# Side-chain changes in a minibinder for a putative restriction endonuclease domain

## Target and site

The target is a putative restriction endonuclease domain-containing protein from Anaerolineae.

Target sequence: MFHTVERHSLEAFEKVISLPENVDKRFEYIAGEICEVPSNPLASQIAMLIGAMLTIFVRQHRLGHVTGSDSGYMVGGDRYAPDVAFISIEKHPDTLPYNIGYLPMPPDLAVEVVSPSDEPRQRSIKITNYLAAGTVVWMVYPLARELEVHAQGQRVRIYGVEDTLEGGDLLPGFEMAIKDIFPTDSEAAGA

Starting 63-residue minibinder: SDDDLTEDEKLGLAALEAFENGEAVEFMREKLGADLDDEDAFRAAVVEAVELMELAQRVRRRR

In silico complex, binder last:
């Protein structure tokens, strides 16, 4: 089966996602390509662990909103659905809207969990566009058990299972032990 | 060696370094001449920068 690369207008993207047969699907618009968001149980589990830690902290400190993979965002001319996102209260002081699929602003933080179907080219495009929009990106690599932090004007930082990620100016006082976002085989085995 | 690098390969290594430093937008403005206020030109520049990064990654694998 051949993969054909087509470039579509944003208008074409909006038509595709509005089709009745697509009502239960999530799409991204990546530099003219229309991409359905793939299913992945491990990526979903990791995203849920990160999302839970973020949600608890963000609500406790009244910092804004945390969303999962079903929330889209307008990032420059592209449309993304990050696995987890944070939007500060300063960007969005009101409750999130009920009747739209793509928030008309970039998030302050996007968490992207890599899956086997991810194309490195598309991943680089997304990171570039996120950073251009002022979004901090956490790229999570399930097999390597690593997290990369990408931020405009900063060298990429790589965290492994022995490290703790700190929220910095984005999430003051937030801490997340990297080992806690991945399943542990030895604990599950009951050694 | 560096003496064998094409101009695109040299530009690609610069693109990759800029990306790793969170400076891809600066690279696009300064090295690709991207007009950040023109959405179509900006989108094209992002694609070009990423293609250059891919070229640079192939150069690194040869070394």
């Amino acid at each position: 089966m051949f993969h054909t690369v087509e470039r579509h207008s944003l208008e074409a993207f909006e038509k595709v996602i509005s089709l009745p047969e697509n009502v239960d699907k999530r799409f991204e618009y990546i530099a003219g390509e229309i991409c359905e968001v793939p299913s992945n149980p491990l990526a979903s589990q990791i995203a849920m662990l990160i999302g839970a830690m973020l949600t608890i902290f963000v609500r406790q400190h009244r910092l804004g909103h945390v969303t999962g993979s079903d929330s889209g965002y307008m990032v420059g001319g592209d449309r993304y659905a990050p696995d987890v996102a944070f939007i500060s209260i300063e960007k969005h002081p009101d409750t999130l809207p009920y009747n739209i699929g793509y928030l008309p602003m970039p998030p302050d933080l996007a968490v992207e969990v890599v899956s086997p179907s991810d194309e490195p080219r598309q991943r680089s495009i997304k990171i570039t566009n996120y950073l251009a929009a002022g979004t901090v990106v956490w790229m999570v690599y399930p097999l390597a058990r690593e997290l990369e932090v990408h931020a405009q004007g900063q060298r990429v930082r790589i965290y492994g299972v022995e490290d703790t990620l700190e929220g910095g100016d984005l999430l003051p006082g937030f801490e997340m032990a990297i080992k806690d976002i991945f399943p542990t085989d030895s604990e599950a085995a009951g050694a | 060696s560096d003496d064998d690098l094409t101009e695109d390969e040299k530009l690609g290594l610069a693109a990759l370094e800029a990306f790793e430093n969170g400076e891809a937008v600066e690279f696009m403005r300064e090295k690709l001449g991207a007009d950040l206020d023109d959405e179509d030109a900006f989108r094209a520049a992002v694609v070009e920068a990423v293609e250059l990064m891919e070229l640079a990654q192939r150069v690194r694998r040869r070394r």

The site centers on a target helix spanning R121 to A132. It is flanked by a strand and loop from H150 to V156, and by loops carrying R7, A31 and G77. All structures, and all gains, losses and neutral effects, are computed rather than measured.

Each variant is built from and compared with the working design, the best so far, which is initially the starting sequence. Mutations always refer to the binder.

## Binder helices 1 and 3

In complex with the target, the F42->L, E54->T variant is predicted to have much lower affinity. In helix 3, F42 rests against target A132, while E54 lies along target R121 and forms a salt bridge with it. The variant cannot be placed reliably on the target. Losing the aromatic ring, the charge or both could be responsible.

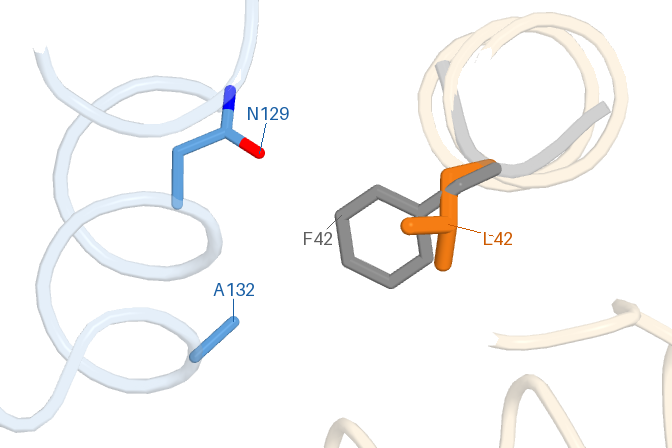
F42->L near target N129 and A132, with the variant laid onto the earlier pose; in close-ups, old side chains are gray, new ones orange and target residues blue. Throughout, dashed lines are the polar contacts of just the one model drawn; the text goes by what most predictions agree on, which may be fewer bonds.

Our model suggests that E17->Q with E54->D greatly hinders recognition of the target. In helix 1, the neutral Q17 gives up a salt bridge to target R155. D54 keeps its charge but, one carbon shorter, only grazes target R121. New contacts from binder E26 to target Q152 and binder V46 to target N129 evidently do not compensate.

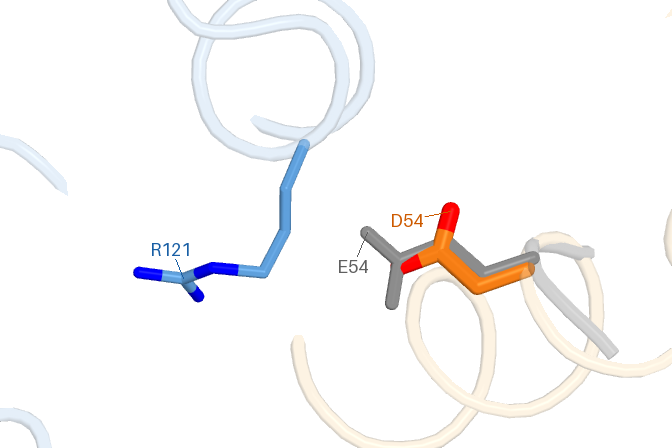
E54->D beside target R121.

The E20->R, R43->E variant's predicted affinity decreases sharply. R20 keeps a backbone hydrogen bond to target V156 but replaces the salt bridge to target R155 with a like-charge pairing. E43 still meets target A31 and gains a hydrogen bond to target N129, yet sits near the acidic target D78. Repulsion at either position is a plausible cause.

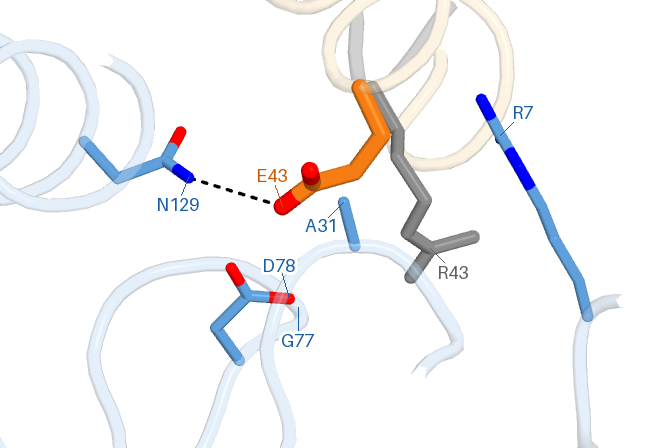
R43->E among target R7, A31, G77, D78 and N129.

In predicted binding, the E39->S, V50->N variant is severely impaired. E39 hydrogen-bonds to the backbone of target G77, and V50 nestles among target R121, S124 and I125. No dependable complex emerges. Serine may be too short to reach the loop, and asparagine may be too polar for valine's place. None of the mutations so far is kept.

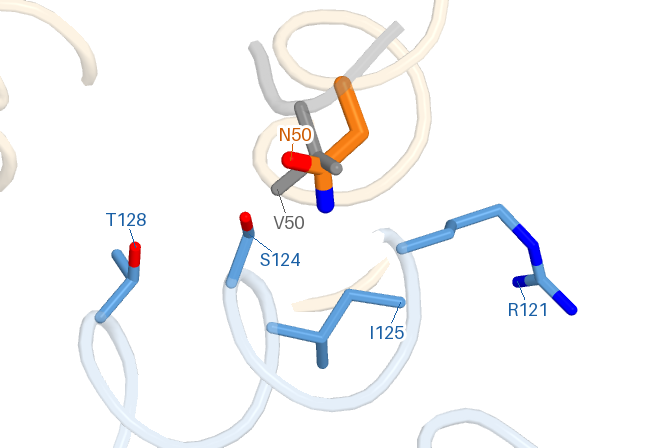
V50->N facing target R121, S124, I125 and T128.

## Packing around target I125 and I127

The F19->Y, V47->L pair is predicted to enhance affinity. Y19, in helix 1, preserves the phenylalanine's contacts with target S124, I127 and H150. In helix 3, V47 only skims target A31 and R121, whereas the longer L47 fits against target R7, A31 and I125. Fuller nonpolar packing is a likely explanation, although neither mutation is tested alone. Both enter the working design.

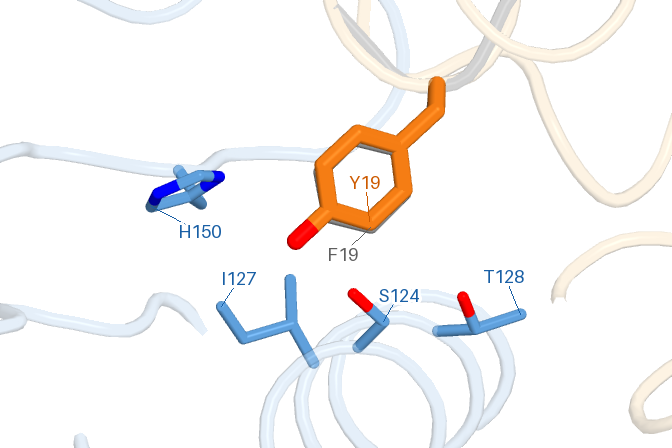
F19->Y beside target S124, I127, T128 and H150.

Our model suggests that L47->D with E51->K strongly hinders recognition. D47 puts a charge where leucine meets target A31 and I125. K51 puts a positive charge near target R121, which E51 now contacts only lightly. Both changes look chemically unfavorable, but the binder's placement is too uncertain to tell them apart.

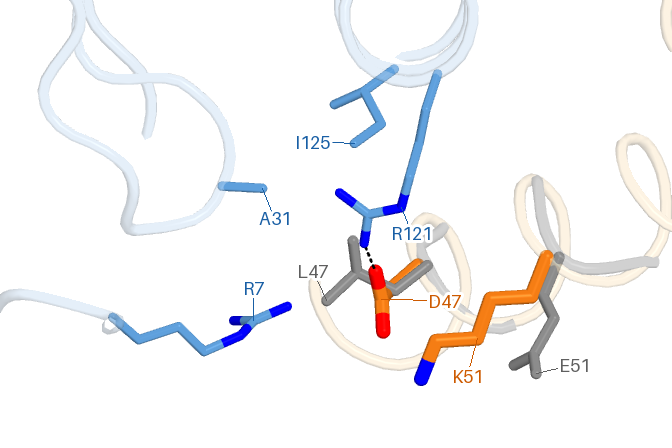
L47->D and E51->K near target R7, A31, R121 and I125.

The L47->Q, M53->T variant's computed affinity falls steeply. Q47 retains target A31 but loses R7 and I125, and T53 loses methionine's slight contact with target S124. Binder Y19 also parts from target H150, while binder E51 settles against R121. Together with the aspartate variant, this suggests that position 47 prefers a nonpolar side chain. Neither polar replacement is kept.

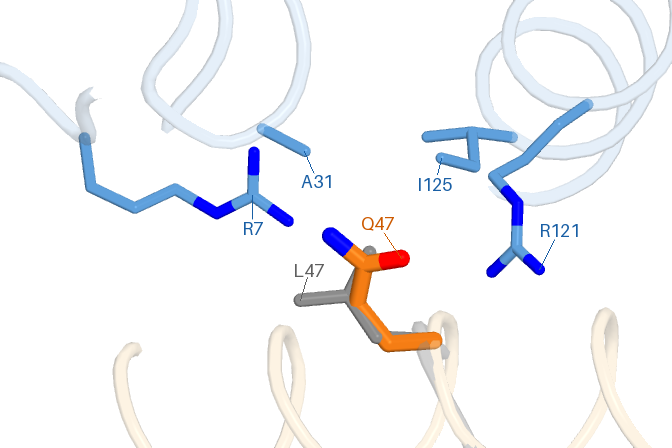
L47->Q near target R7, A31, R121 and I125.

Binding of the R43->H, V50->D variant is predicted to be heavily impaired, and its position on the target is unresolved. Histidine shortens the side chain that lies against target A31. Aspartate brings a charge to valine's seat beside target I125, where the cost of shedding water may outweigh any attraction to R121.

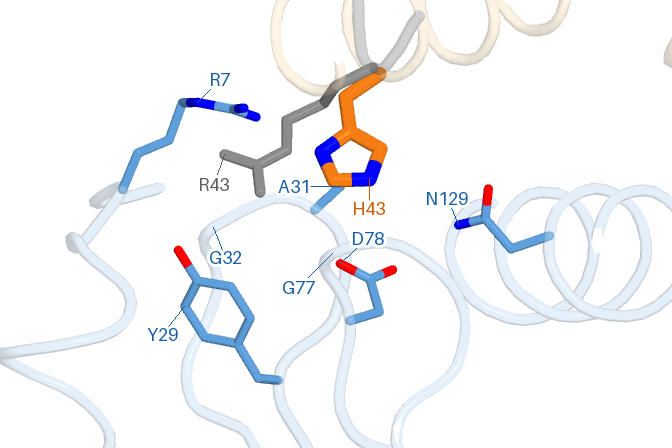
R43->H among target Y29, A31, G77, D78 and N129.

## The target's 150s loop and R121

For the modelled complex, E20->Q with E54->R is a strongly affinity-reducing change. Q20 cannot reproduce the salt bridge to target R155, and R54 swaps the acidic partner of target R121 for a like charge. The variant has no well-defined binding mode, so these electrostatic explanations remain inferences.

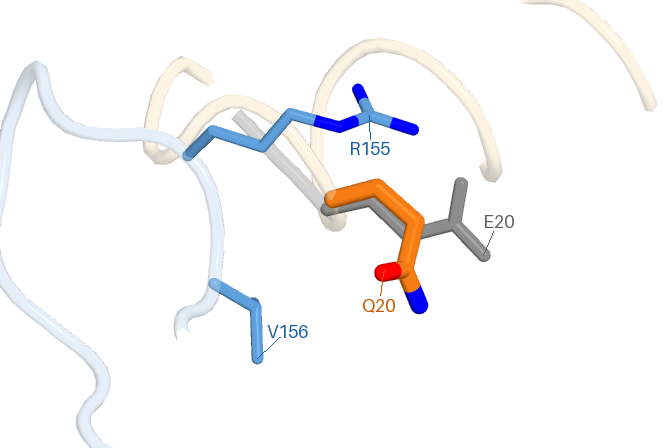
E20->Q beside target R155 and V156.

Our model suggests that G22->S with E51->D greatly weakens recognition. G22, in the loop after helix 1, makes backbone hydrogen bonds with target G153 and Q154. S22 keeps the G153 bond, hydrogen-bonds to the backbone of target A151 and Q154, and touches Q152. However, D51 loses its hold on target R121, and binder E20 loses its salt bridge to R155. The added bonds bring no net benefit, perhaps because this close backbone approach suits glycine.

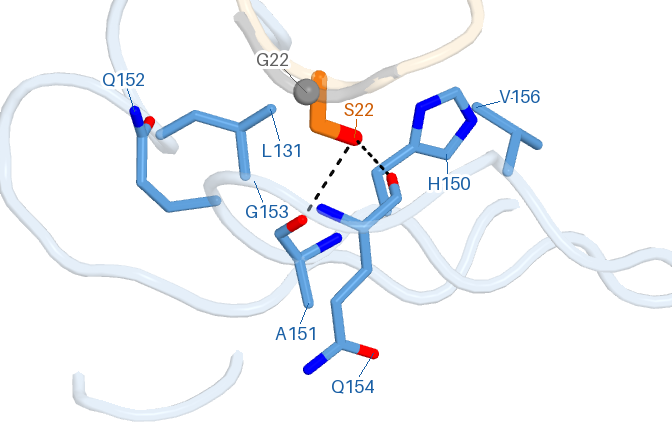
G22->S against target H150 to Q154, with L131 and V156 nearby.

The N21->I, V50->E variant's expected affinity decreases substantially, and no trustworthy complex is obtained. N21, at the end of helix 1, hydrogen-bonds to target R155 and the Q154 backbone, and isoleucine has no polar side-chain group to offer. E50 again puts a polar group against target I125. The outcome fits a need for nonpolar packing there, though every change at position 50 has a companion mutation.

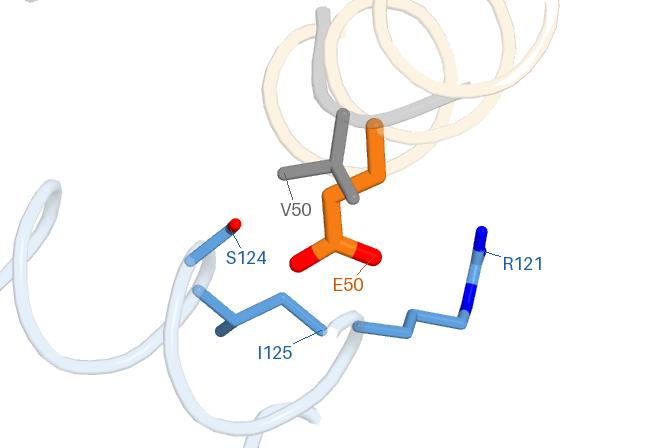
V50->E near target R121, S124 and I125, with the variant laid onto the earlier pose.

## Binder helix 2 and position 43

In predicted binding, the A24->I, E51->D variant is improved. A24, in helix 2, scarcely reaches target T128, whereas the larger I24 sits firmly against it. Binder M28 also gains contact with T128, and binder V25 with target L131. D51 forms a salt bridge with target R121.

The gain comes despite the loss of the E17 and E20 salt bridges to target R155 and of Y19's contact with target S124. Because E51->D makes no salt bridge when paired with G22->S, its effect appears to depend on context, and closer seating of helix 2 may matter more. Both mutations enter the working design.

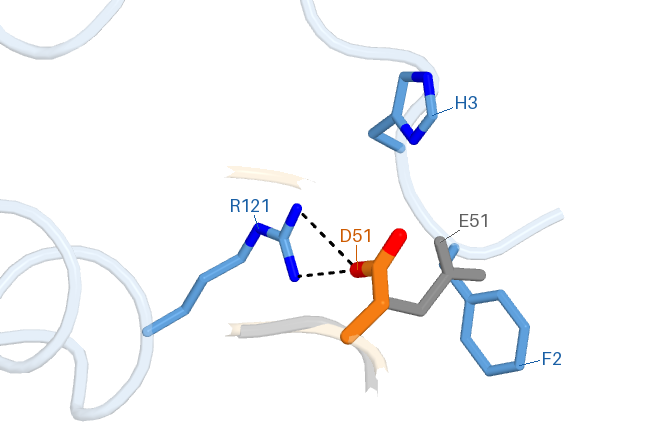
E51->D near target F2, H3 and R121.

The R43->K, M53->V pair is predicted to reduce affinity greatly. Lysine keeps the positive charge but leaves target A31 and only brushes G77. V53 loses methionine's marginal contact, now with target T128, and binder V25 separates from target L131. These modest changes do not fully explain so large a drop.

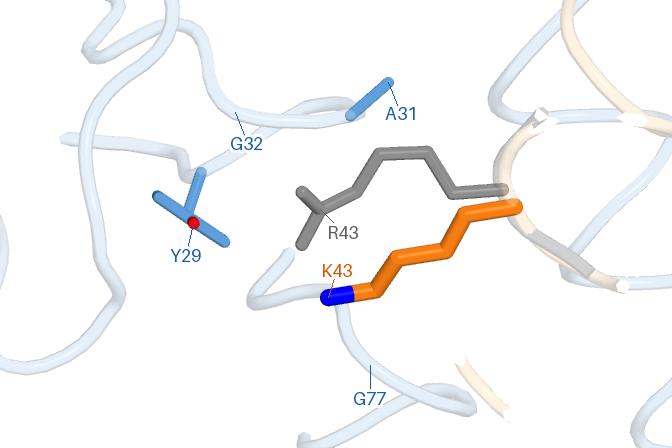
R43->K near target Y29, A31, G32 and G77.

Our model suggests that M28->I with R43->Q has little effect on recognition. I28 has a weaker contact with target T128 than methionine does, while Q43 exchanges the contact with target A31 for a hydrogen bond to N129. The effects may offset each other, and a positive charge at position 43 seems dispensable in this setting. The working design retains M28 and R43.

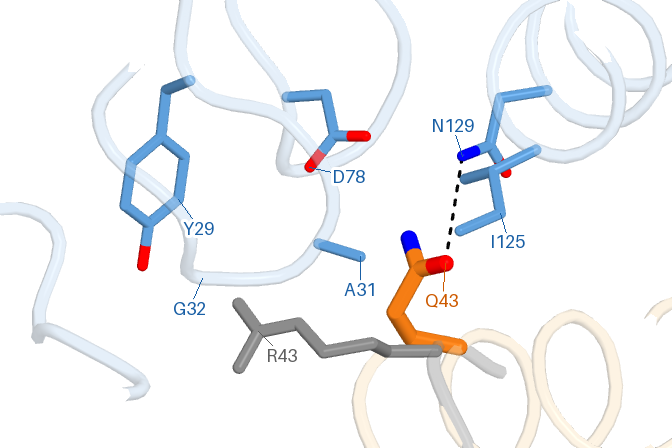
R43->Q among target Y29, A31, D78, I125 and N129.

The N21->Q, R43->I variant's predicted affinity decreases sharply. Q21 loses asparagine's hydrogen bond to target R155, and I43 loses arginine's contact with target A31. Neither finds a consistent new partner, and the binder adopts a different pose. These residues may help set its orientation at separate edges of the site.

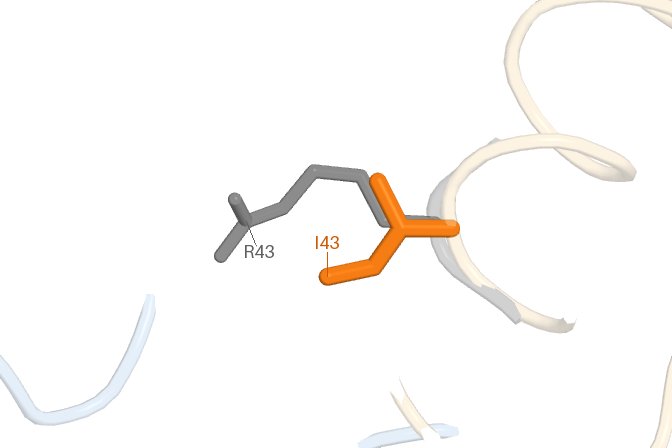
R43->I, with the old binder laid onto the new pose and no target residue close enough to be drawn.

## The resulting design

The best design carries F19->Y, A24->I, V47->L and E51->D. It is predicted to bind far better than the starting design, with a confidently modelled interface.

Its sequence is: SDDDLTEDEKLGLAALEAYENGEIVEFMREKLGADLDDEDAFRAAVLEAVDLMELAQRVRRRR

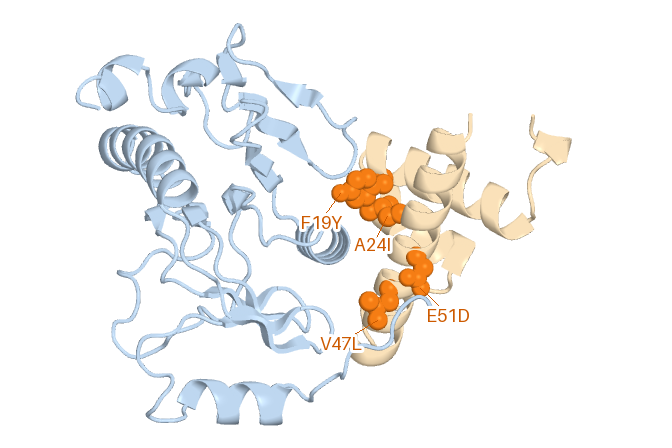
The whole final complex, with the target in pale blue, the binder in pale orange and side chains that differ from the start as orange spheres.

## What this target wants from a binder

The predictions favor a largely nonpolar face along the target's R121 to A132 helix. Binder V46, L47 and V50 surround target I125, while I24, M28 and V46 cover T128. V25 meets target L131 and A132, F42 also meets A132, and the aromatic Y19 lies against I127 and H150. The improved variants each enlarge a nonpolar side chain that previously made only slight contact, at position 47 or 24.

Around this face, the predictions favor acidic D51 and E54 for target R121. Along the target's 150s loop, they favor G22 and the E20 backbone for main-chain hydrogen bonds, and N21 for a hydrogen bond to R155. Salt bridges to R155 appear expendable when packing elsewhere improves. Position 43 is compatible with arginine against target A31 or, alongside I28, glutamine bonded to N129.

The predictions disfavor polar or charged residues at positions 47 and 50, like charges facing target R121, R155 or D78, and replacements for N21, G22, M53 or E54. Because all mutations are made in pairs, these preferences reflect patterns across variants and do not establish the effect of any single residue.